# Reading a nanobody interface on a bacterial cation transporter

The surface in question is a helix, with neighboring loops and a little strand, on a cation transporter from Gammaproteobacteria. The sequence used may be just one domain of that protein. The binder is a nanobody, with three binding loops called CDR1, CDR2 and CDR3.

Target: MNEINLEQVRAAMFTDPGVKAVDDLRLVPAKEHGRAIAATITVAAPSVDLDLVHAVTARVLADQFGIDQVMLCFNDPGPVPPPPTAAPLKKL

Starting nanobody: QVQLVESGGGLVQAGGSLRLSCAASGSIFSIVRMGWYRQAPGKQRELVAVIRSVGRPKYADSVEGRSTISSDNAKNTVYLQLSSLKPEDTAVYYCNALPLGPLNPLRPEDYWGQGTQVTVSS

Here is the predicted structure of the unmutated complex.
Amino acid sequence: MNEINLEQVRAAMFTDPGVKAVDDLRLVPAKEHGRAIAATITVAAPSVDLDLVHAVTARVLADQFGIDQVMLCFNDPGPVPPPPTAAPLKKL
Amino acid sequence: QVQLVESGGGLVQAGGSLRLSCAASGSIFSIVRMGWYRQAPGKQRELVAVIRSVGRPKYADSVEGRSTISSDNAKNTVYLQLSSLKPEDTAVYYCNALPLGPLNPLRPEDYWGQGTQVTVSS
Repeated sequence: MNEINLEQVRAAMFTDPGVKAVDDLRLVPAKEHGRAIAATITVAAPSVDLDLVHAVTARVLADQFGIDQVMLCFNDPGPVPPPPTAAPLKKL
Repeated sequence: QVQLVESGGGLVQAGGSLRLSCAASGSIFSIVRMGWYRQAPGKQRELVAVIRSVGRPKYADSVEGRSTISSDNAKNTVYLQLSSLKPEDTAVYYCNALPLGPLNPLRPEDYWGQGTQVTVSS
């Protein structure tokens, strides 16, 4: 099996409830080895943690499809939300 | 469960340097981000530096140019080197981590250290 089904990949990206929409999903060259994908994500709310969306998505796609790298852009994200119970972050 | 162990705080003279360490232990699959916050008396807790699994480290404006955050991923440990210390750097420094657990990676929780005092004398 040497092809990745992008419809199945898209469906799996919605496992993270912070993901509202996935656009421009495509295979891209990996930096070293394996397979990489790129996509544009619309998050479900301004409070969604973008680092977490990336980490969870990368884990899910690695586990289910053997994808080694995930490159995400985020549509019109709101201000970076602060971590729970912590002061707002600057220039992150 | 995850525990954060901080070290390296103390009293230093202005112009001096300190290296803070924070080691995360427990049931960890990977670390989404890990870093340092500080809180001076009467002030809100503020970011000092954070290292993320993807992207470049980020620093607060107040310490940029005189701080370096680095990591030893094999030990789940981050280090904060502070140099050219000023009395204004006096604060309790807190380690923060957002790990992913091996059994339930979709429910990450923030963890905080107990804090370590840094006091910069003039």

Every structure and outcome here is a computer prediction, and none was measured in an experiment. Residues are numbered sequentially along each chain, not by an antibody scheme. All mutations are in the nanobody, and each mutant is built from the best design so far and compared with it.

## CDR3 and its neighboring loops

Problem: The starting nanobody has no reliably predicted position on the target. What do Leu98 to Gln and Asp110 to Tyr, both in CDR3, do?

Solution: The mutant ranks lower, and the starting design is kept. One mutation makes a hydrophobic side chain polar, and the other trades a negative charge for an aromatic ring. Neither design docks convincingly, so contacts cannot explain the difference.

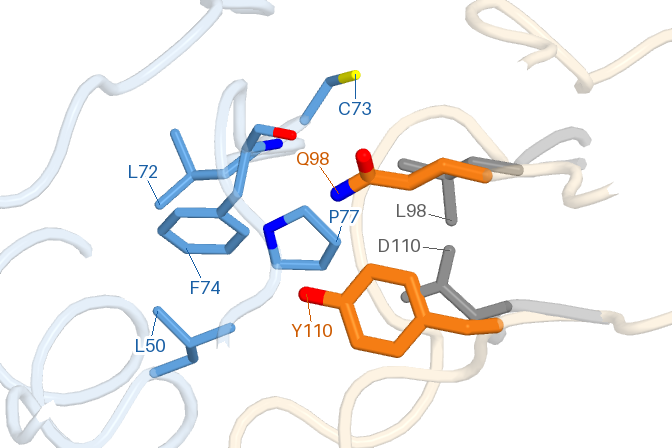
Asp110 to Tyr and Leu98 to Gln near target Leu50, Leu72 and Phe74, with the old binder laid onto the new pose, old side chains gray, new ones orange and target residues blue. Dashes in these pictures mark polar contacts in a single prediction; the description keeps to bonds found in a majority of the models.

Problem: What about Ser53 to Arg in CDR2 with Pro99 to Ala in CDR3?

Solution: This pair ranks far higher and gives the new best design so far. The nanobody now takes a definite position. Arg53 lies against target Asp51, His54 and Ala55, making a backbone hydrogen bond to the aspartate and a hydrogen bond to the histidine. Its long, positive side chain plausibly suits this acidic end of the helix. Ala99 makes no lasting contact, but removing proline could free the CDR3 backbone, so either mutation may contribute.

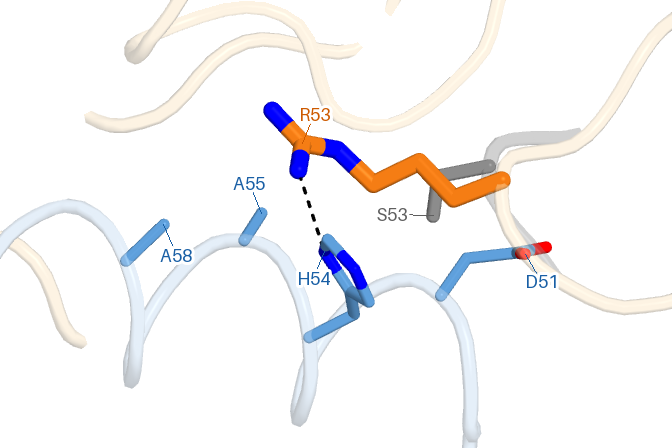
Ser53 to Arg beside target Asp51, His54 and Ala55, with the old binder laid onto the new pose.

Problem: With Arg53 and Ala99 carried forward, how do Ser30 to Asp in CDR1 and Pro108 to Leu in CDR3 fare?

Solution: They are computed to be strongly unfavorable. Ser30 only grazes target Arg59 beforehand, while Pro108 rests on target Leu52. Afterward the nanobody cannot be placed reliably. Losing proline's rigid ring may unsettle CDR3, although the two effects are not separated.

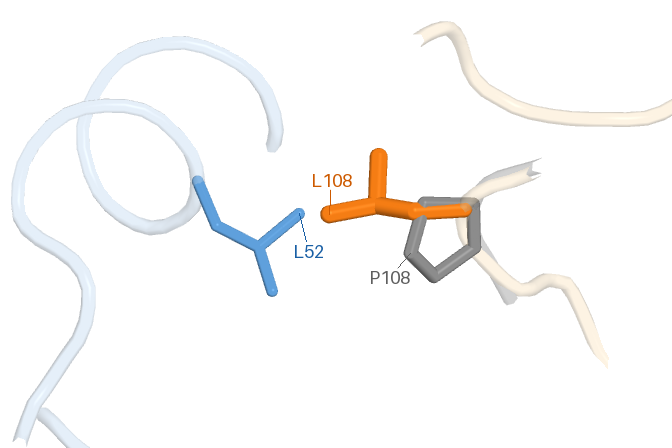
Pro108 to Leu beside target Leu52, overlaid on the earlier pose.

Problem: What follows from Arg52 to Lys in CDR2 and Leu106 to Phe in CDR3?

Solution: The design ranks lower. Lys52 meets target Asp51 as the arginine does. Leu106 touches target Val56, whereas the larger Phe106 also reaches target Thr15 and Asp16, and the nanobody shifts. The added contacts do not explain the decline, though making room for the ring may disturb the wider fit.

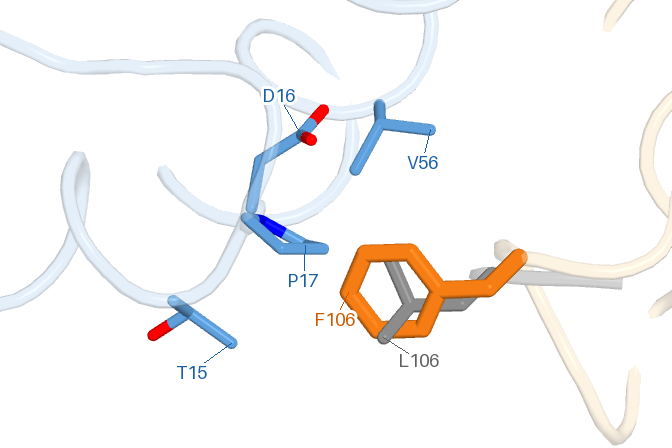
Leu106 to Phe among target Thr15, Asp16, Pro17 and Val56.

## Along the helix and the adjoining strand

Problem: How does the design respond to Ser30 to Asp and Val32 to Thr in CDR1, plus Val54 to Leu in CDR2?

Solution: It ranks much lower and has no dependable pose. Val32 normally sits against target Asp51, Leu52 and Ala55. Val54 nestles against target Leu50, His54 and Phe74, with a backbone hydrogen bond to target Asp51. Threonine's hydroxyl may suit its partly hydrophobic surroundings poorly, or leucine's shape may fit badly.

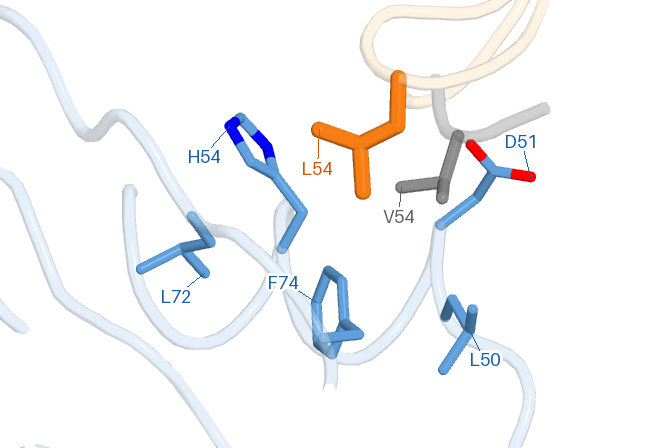
Val54 to Leu beside target Leu50, His54 and Phe74.

Problem: What happens with Leu98 to Glu and Pro108 to Leu, both in CDR3?

Solution: The result is strongly unfavorable in the computation. Position 98 has no steady target partner either way, and Leu108 keeps proline's contact with target Leu52. However, the pose moves, and nanobody Gly101 and Pro102 lose their backbone hydrogen bonds to target Arg59. Leu108 now appears in two poor mutants, suggesting that proline matters for loop shape.

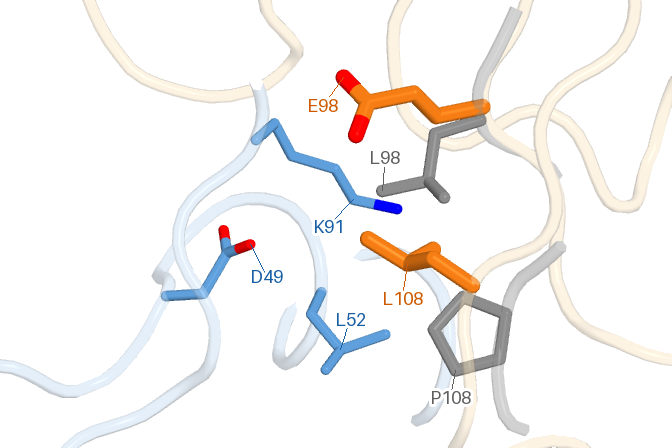
Pro108 to Leu and Leu98 to Glu with target Asp49, Leu52 and Lys91.

Problem: Where do Val54 to Phe in CDR2 and Leu100 to Ile in CDR3 leave the design?

Solution: Its rank is essentially unchanged, and neither mutation is kept. Phe54 retains valine's contacts and extends to target Leu72. Ile100 keeps target Val56 and Arg59 but gives up Ala55. Nanobody Arg52 also stops packing against target Asp51, and Arg53 against target Asp51 and Ala55. The gains and losses may cancel.

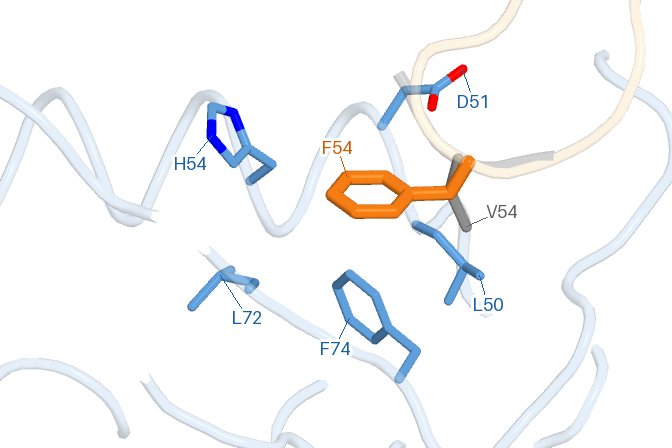
Val54 to Phe near target Leu50, His54, Leu72 and Phe74, with the old binder laid onto the new pose.

Problem: What comes of Ile28 to Thr and Ser30 to Asp in CDR1, together with Leu98 to Glu in CDR3?

Solution: This mutant ranks higher and becomes the best design so far. Where serine only brushes target Arg59, Asp30 forms a salt bridge with it. Positions 28 and 98 have no stable target contact before or after. The nanobody shifts, bringing its Phe29 onto target Ala58 and Ala62, while its Gly101 and Pro102 lose their backbone hydrogen bonds to target Arg59.

The charge pair and new packing plausibly outweigh that loss. Still, Asp30 also occurs in two much poorer mutants and Glu98 in one, so the gain belongs to the combination.

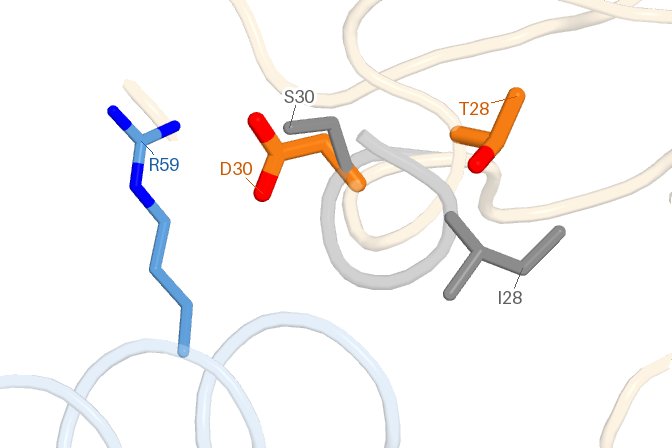
Ser30 to Asp and Ile28 to Thr with target Arg59.

Problem: Thr28, Asp30 and Glu98 are now carried forward too. What is the effect of Phe29 to Trp in CDR1, with Leu100 to Phe and Pro108 to Glu in CDR3?

Solution: The mutant ranks far lower, and its placement becomes uncertain. All three original residues lie along the target helix: Phe29 on its Ala58, Arg59 and Ala62, Leu100 on its Ala55, Val56 and Arg59, and Pro108 on its Leu52. Larger rings may crowd this surface, and glutamate would put a charge beside a hydrophobic leucine.

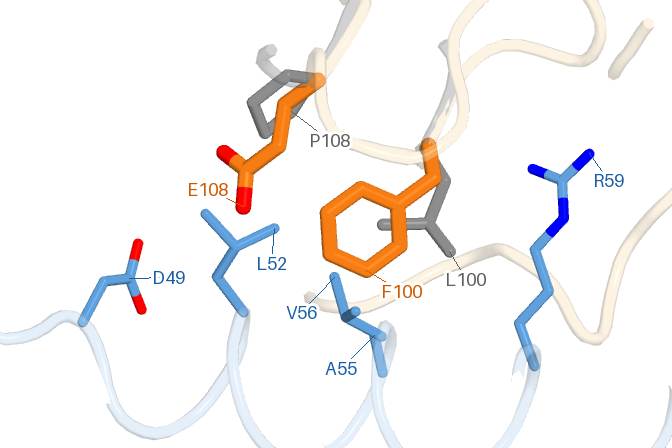
Leu100 to Phe and Pro108 to Glu near target Leu52, Val56 and Arg59, overlaid on the earlier pose.

## The charged residues at either end of the site

Problem: Within CDR2, what do Arg52 to Glu and Arg56 to Lys bring?

Solution: They are computed to be very unfavorable, leaving no trustworthy pose. Before the change, Arg52 leans on target Asp51 and Arg56 on target Leu92. Lysine preserves its position's charge, but glutamate puts a negative charge next to an aspartate. Repulsion is a reasonable explanation, though it is not tested alone.

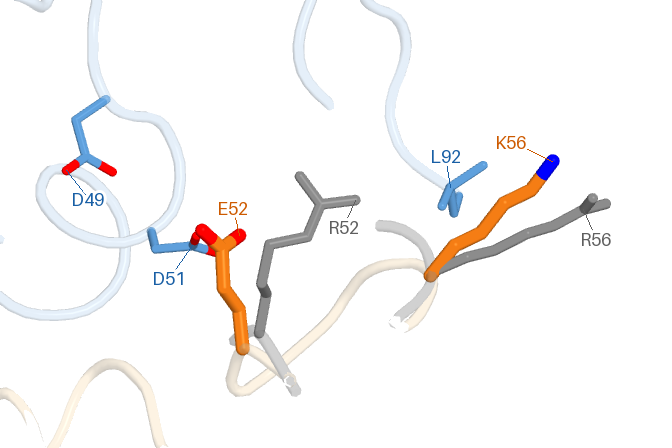
Arg52 to Glu and Arg56 to Lys with target Asp49, Asp51 and Leu92, shown on the earlier pose.

Problem: How does a mutant with Arg52 to Tyr in CDR2, plus Leu100 to Ile and Gly101 to Val in CDR3, compare?

Solution: It ranks much lower and finds no clear position. Tyrosine removes a positive charge beside target Asp51, and isoleucine reshapes the contact with target Ala55, Val56 and Arg59. Gly101 scarcely reaches that arginine, but it may allow a backbone bend that valine resists. Ile100 appears earlier in a neutral mutant, which casts more suspicion on the other two mutations.

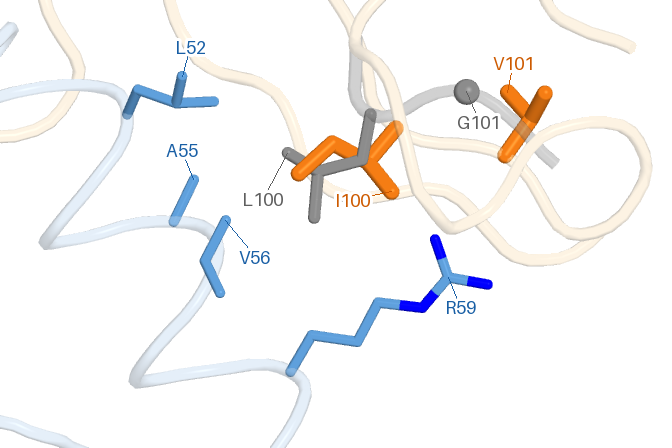
Leu100 to Ile and Gly101 to Val near target Ala55, Val56 and Arg59, overlaid on the earlier pose.

Problem: What if Arg33 to Met in CDR1 accompanies Val54 to Leu and Gly55 to Leu in CDR2?

Solution: The computed effect is strongly unfavorable, with no reliable docking. Arg33 forms salt bridges with target Asp49 and Asp51, which uncharged methionine cannot replace. The leucines add bulk where Val54 meets target Leu50, His54 and Phe74 and where Gly55 skims target Leu92. Lost charge pairing and a distorted CDR2 could both contribute.

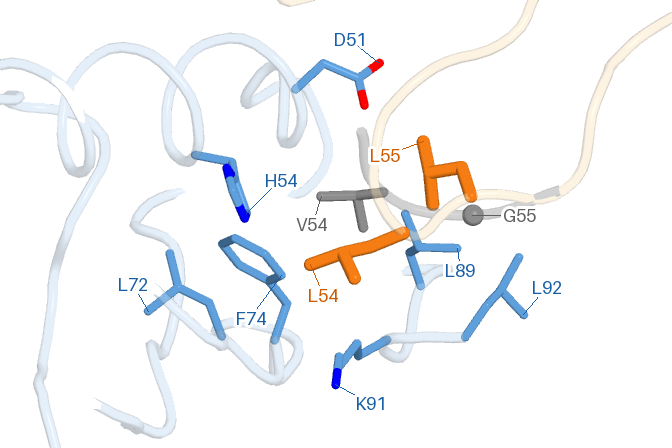
Val54 to Leu and Gly55 to Leu near target His54, Phe74 and Leu92, shown on the earlier pose.

Problem: How do Asp30 to Tyr in CDR1 and Gly101 to Tyr in CDR3 turn out?

Solution: Together they rank far lower, and the pose is no longer well defined. Both positions originally face target Arg59, Asp30 through its salt bridge and Gly101 through a glancing contact. Tyrosine lacks the negative charge, and two large rings may crowd the arginine.

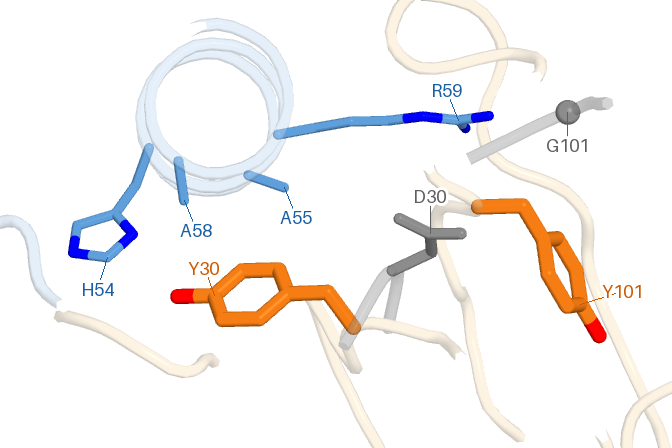
Asp30 to Tyr and Gly101 to Tyr near target Ala55, Ala58 and Arg59, overlaid on the earlier pose.

Problem: And if Asp30 to Tyr is paired with Leu100 to Phe in CDR3 instead?

Solution: This also ranks far lower, without a convincing pose. The mutations remove the acid paired with target Arg59 and enlarge the side chain resting on target Ala55, Val56 and Arg59. Each occurs in another poor mutant, so both are suspect, but neither is tested alone.

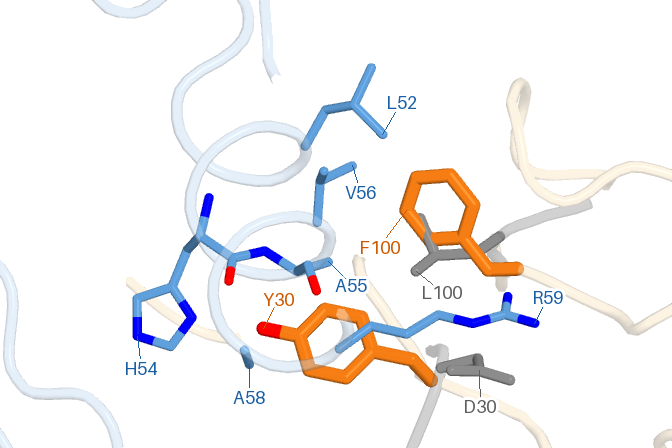
Leu100 to Phe and Asp30 to Tyr near target Ala55, Val56 and Arg59, shown on the earlier pose.

Problem: What results from Arg33 to Lys in CDR1 and Gly55 to Met in CDR2?

Solution: The pair is computed to be highly unfavorable. Lys33 keeps the salt bridge to target Asp49 but loses the one to Asp51, perhaps because its single amine cannot span both as arginine's broad tip does. Nanobody Arg53 loses its hydrogen bond to target His54 and its packing against target Asp51 and Ala55. Nanobody Glu98 also comes close to the like-charged target Asp49.

New contacts apparently fail to compensate. Met55 makes a backbone hydrogen bond to target Asp51, nanobody Val54 packs against that aspartate, and nanobody Pro105 reaches target Arg59.

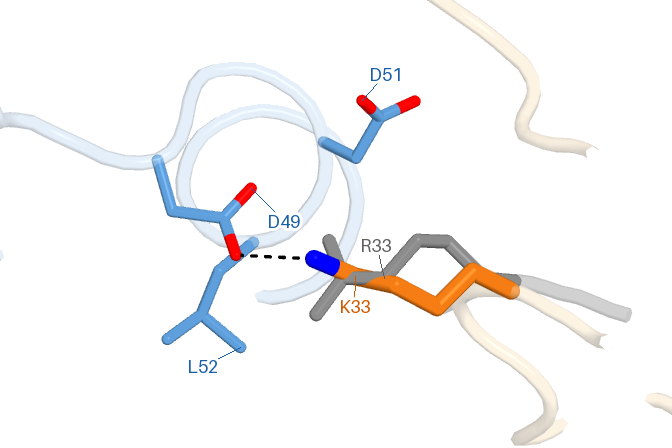
Arg33 to Lys beside target Asp49, Asp51 and Leu52.

## The helix face and its bordering loops

Problem: Where does a mutant with Asp30 to Ser in CDR1 and Arg53 to Asn in CDR2 rank?

Solution: It falls far below the best design so far and cannot be positioned with confidence. Serine gives up the salt bridge to target Arg59. Asparagine can form hydrogen bonds but lacks arginine's charge and its reach across target Asp51, His54 and Ala55. An earlier design docks with Ser30, so losing Arg53 may be the greater cost.

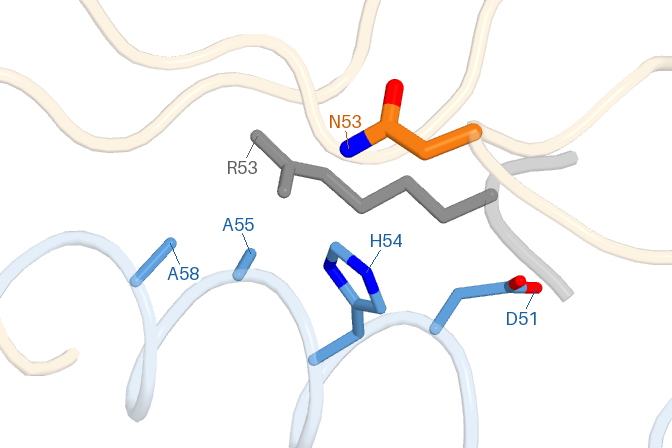
Arg53 to Asn near target Asp51, His54 and Ala55, overlaid on the earlier pose.

Problem: What do Val32 to Ile in CDR1 and Pro108 to Thr in CDR3 change?

Solution: They are computed to be unfavorable. Ile32 keeps target Asp51 and Leu52 but loses Ala55, and Thr108 hardly reaches target Leu52, on which proline rests. Nanobody Leu106 moves from target Pro17 and Val56 onto target Leu52. These modest substitutions seem to rearrange the hydrophobic packing into a poorer fit.

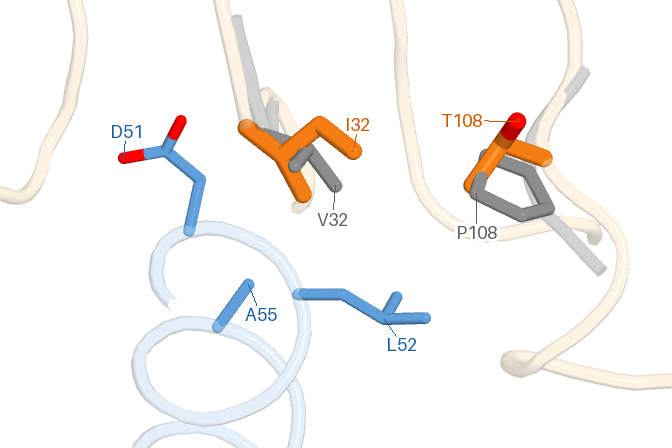
Val32 to Ile and Pro108 to Thr with target Asp51, Leu52 and Ala55.

Problem: What happens with one mutation in each loop: Asp30 to Glu, Gly55 to Glu and Leu106 to Asn?

Solution: The mutant ranks much lower, with no settled pose. Glu30 keeps the charge that pairs with target Arg59 but lengthens the side chain. Glu55 replaces a flexible glycine that only brushes target Leu92. Asn106 puts a polar amide where leucine covers target Pro17 and Val56, a plausible cost, though any of the three could contribute.

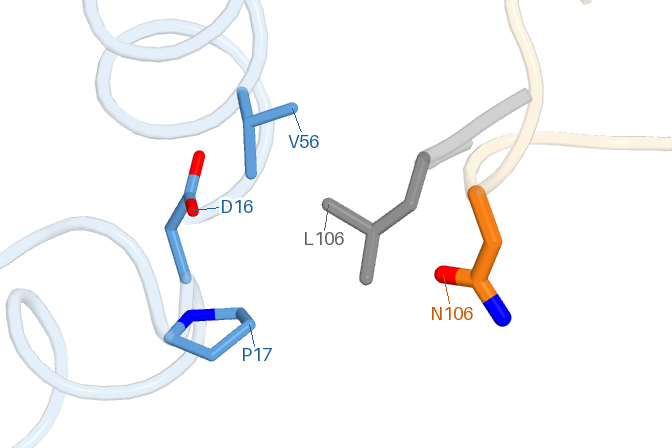
Leu106 to Asn near target Asp16, Pro17 and Val56, shown on the earlier pose.

## The whole interface

The best design overall combines Ile28 to Thr, Ser30 to Asp, Ser53 to Arg, Leu98 to Glu and Pro99 to Ala. It ranks far higher than the start, and its interface is predicted with confidence.

Final nanobody: QVQLVESGGGLVQAGGSLRLSCAASGSTFDIVRMGWYRQAPGKQRELVAVIRRVGRPKYADSVEGRSTISSDNAKNTVYLQLSSLKPEDTAVYYCNAEALGPLNPLRPEDYWGQGTQVTVSS

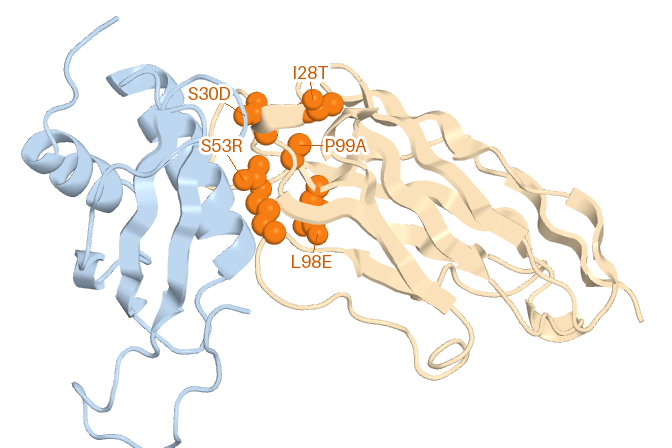
The final complex, with the target pale blue, the nanobody pale orange and side chains that differ from the start as orange spheres.

The predictions favor a binder that matches the charges at both ends of the site. At the acidic end, nanobody Arg33 bridges target Asp49 and Asp51, nanobody Arg52 rests against target Asp51, and nanobody Arg53 spans target Asp51, His54 and Ala55. At the other end, nanobody Asp30 pairs with target Arg59.

Around these charges, they favor closely fitting hydrophobic side chains. Nanobody Phe29, Val32, Leu100 and Pro108 line the helix, Leu106 covers target Pro17 and Val56, and Val54 meets target Leu50, His54 and Phe74, where phenylalanine also appears tolerated. Nanobody Arg56 adds a contact with target Leu92.

The predictions disfavor mutants that replace the interface arginines, even with lysine, or that remove the nanobody's Pro108, Gly55 or Gly101. The same holds for aromatic rings at its positions 30, 100 and 106, and for polar side chains at 32 and 106. Because every mutant carries several mutations, these preferences are inferred from combinations.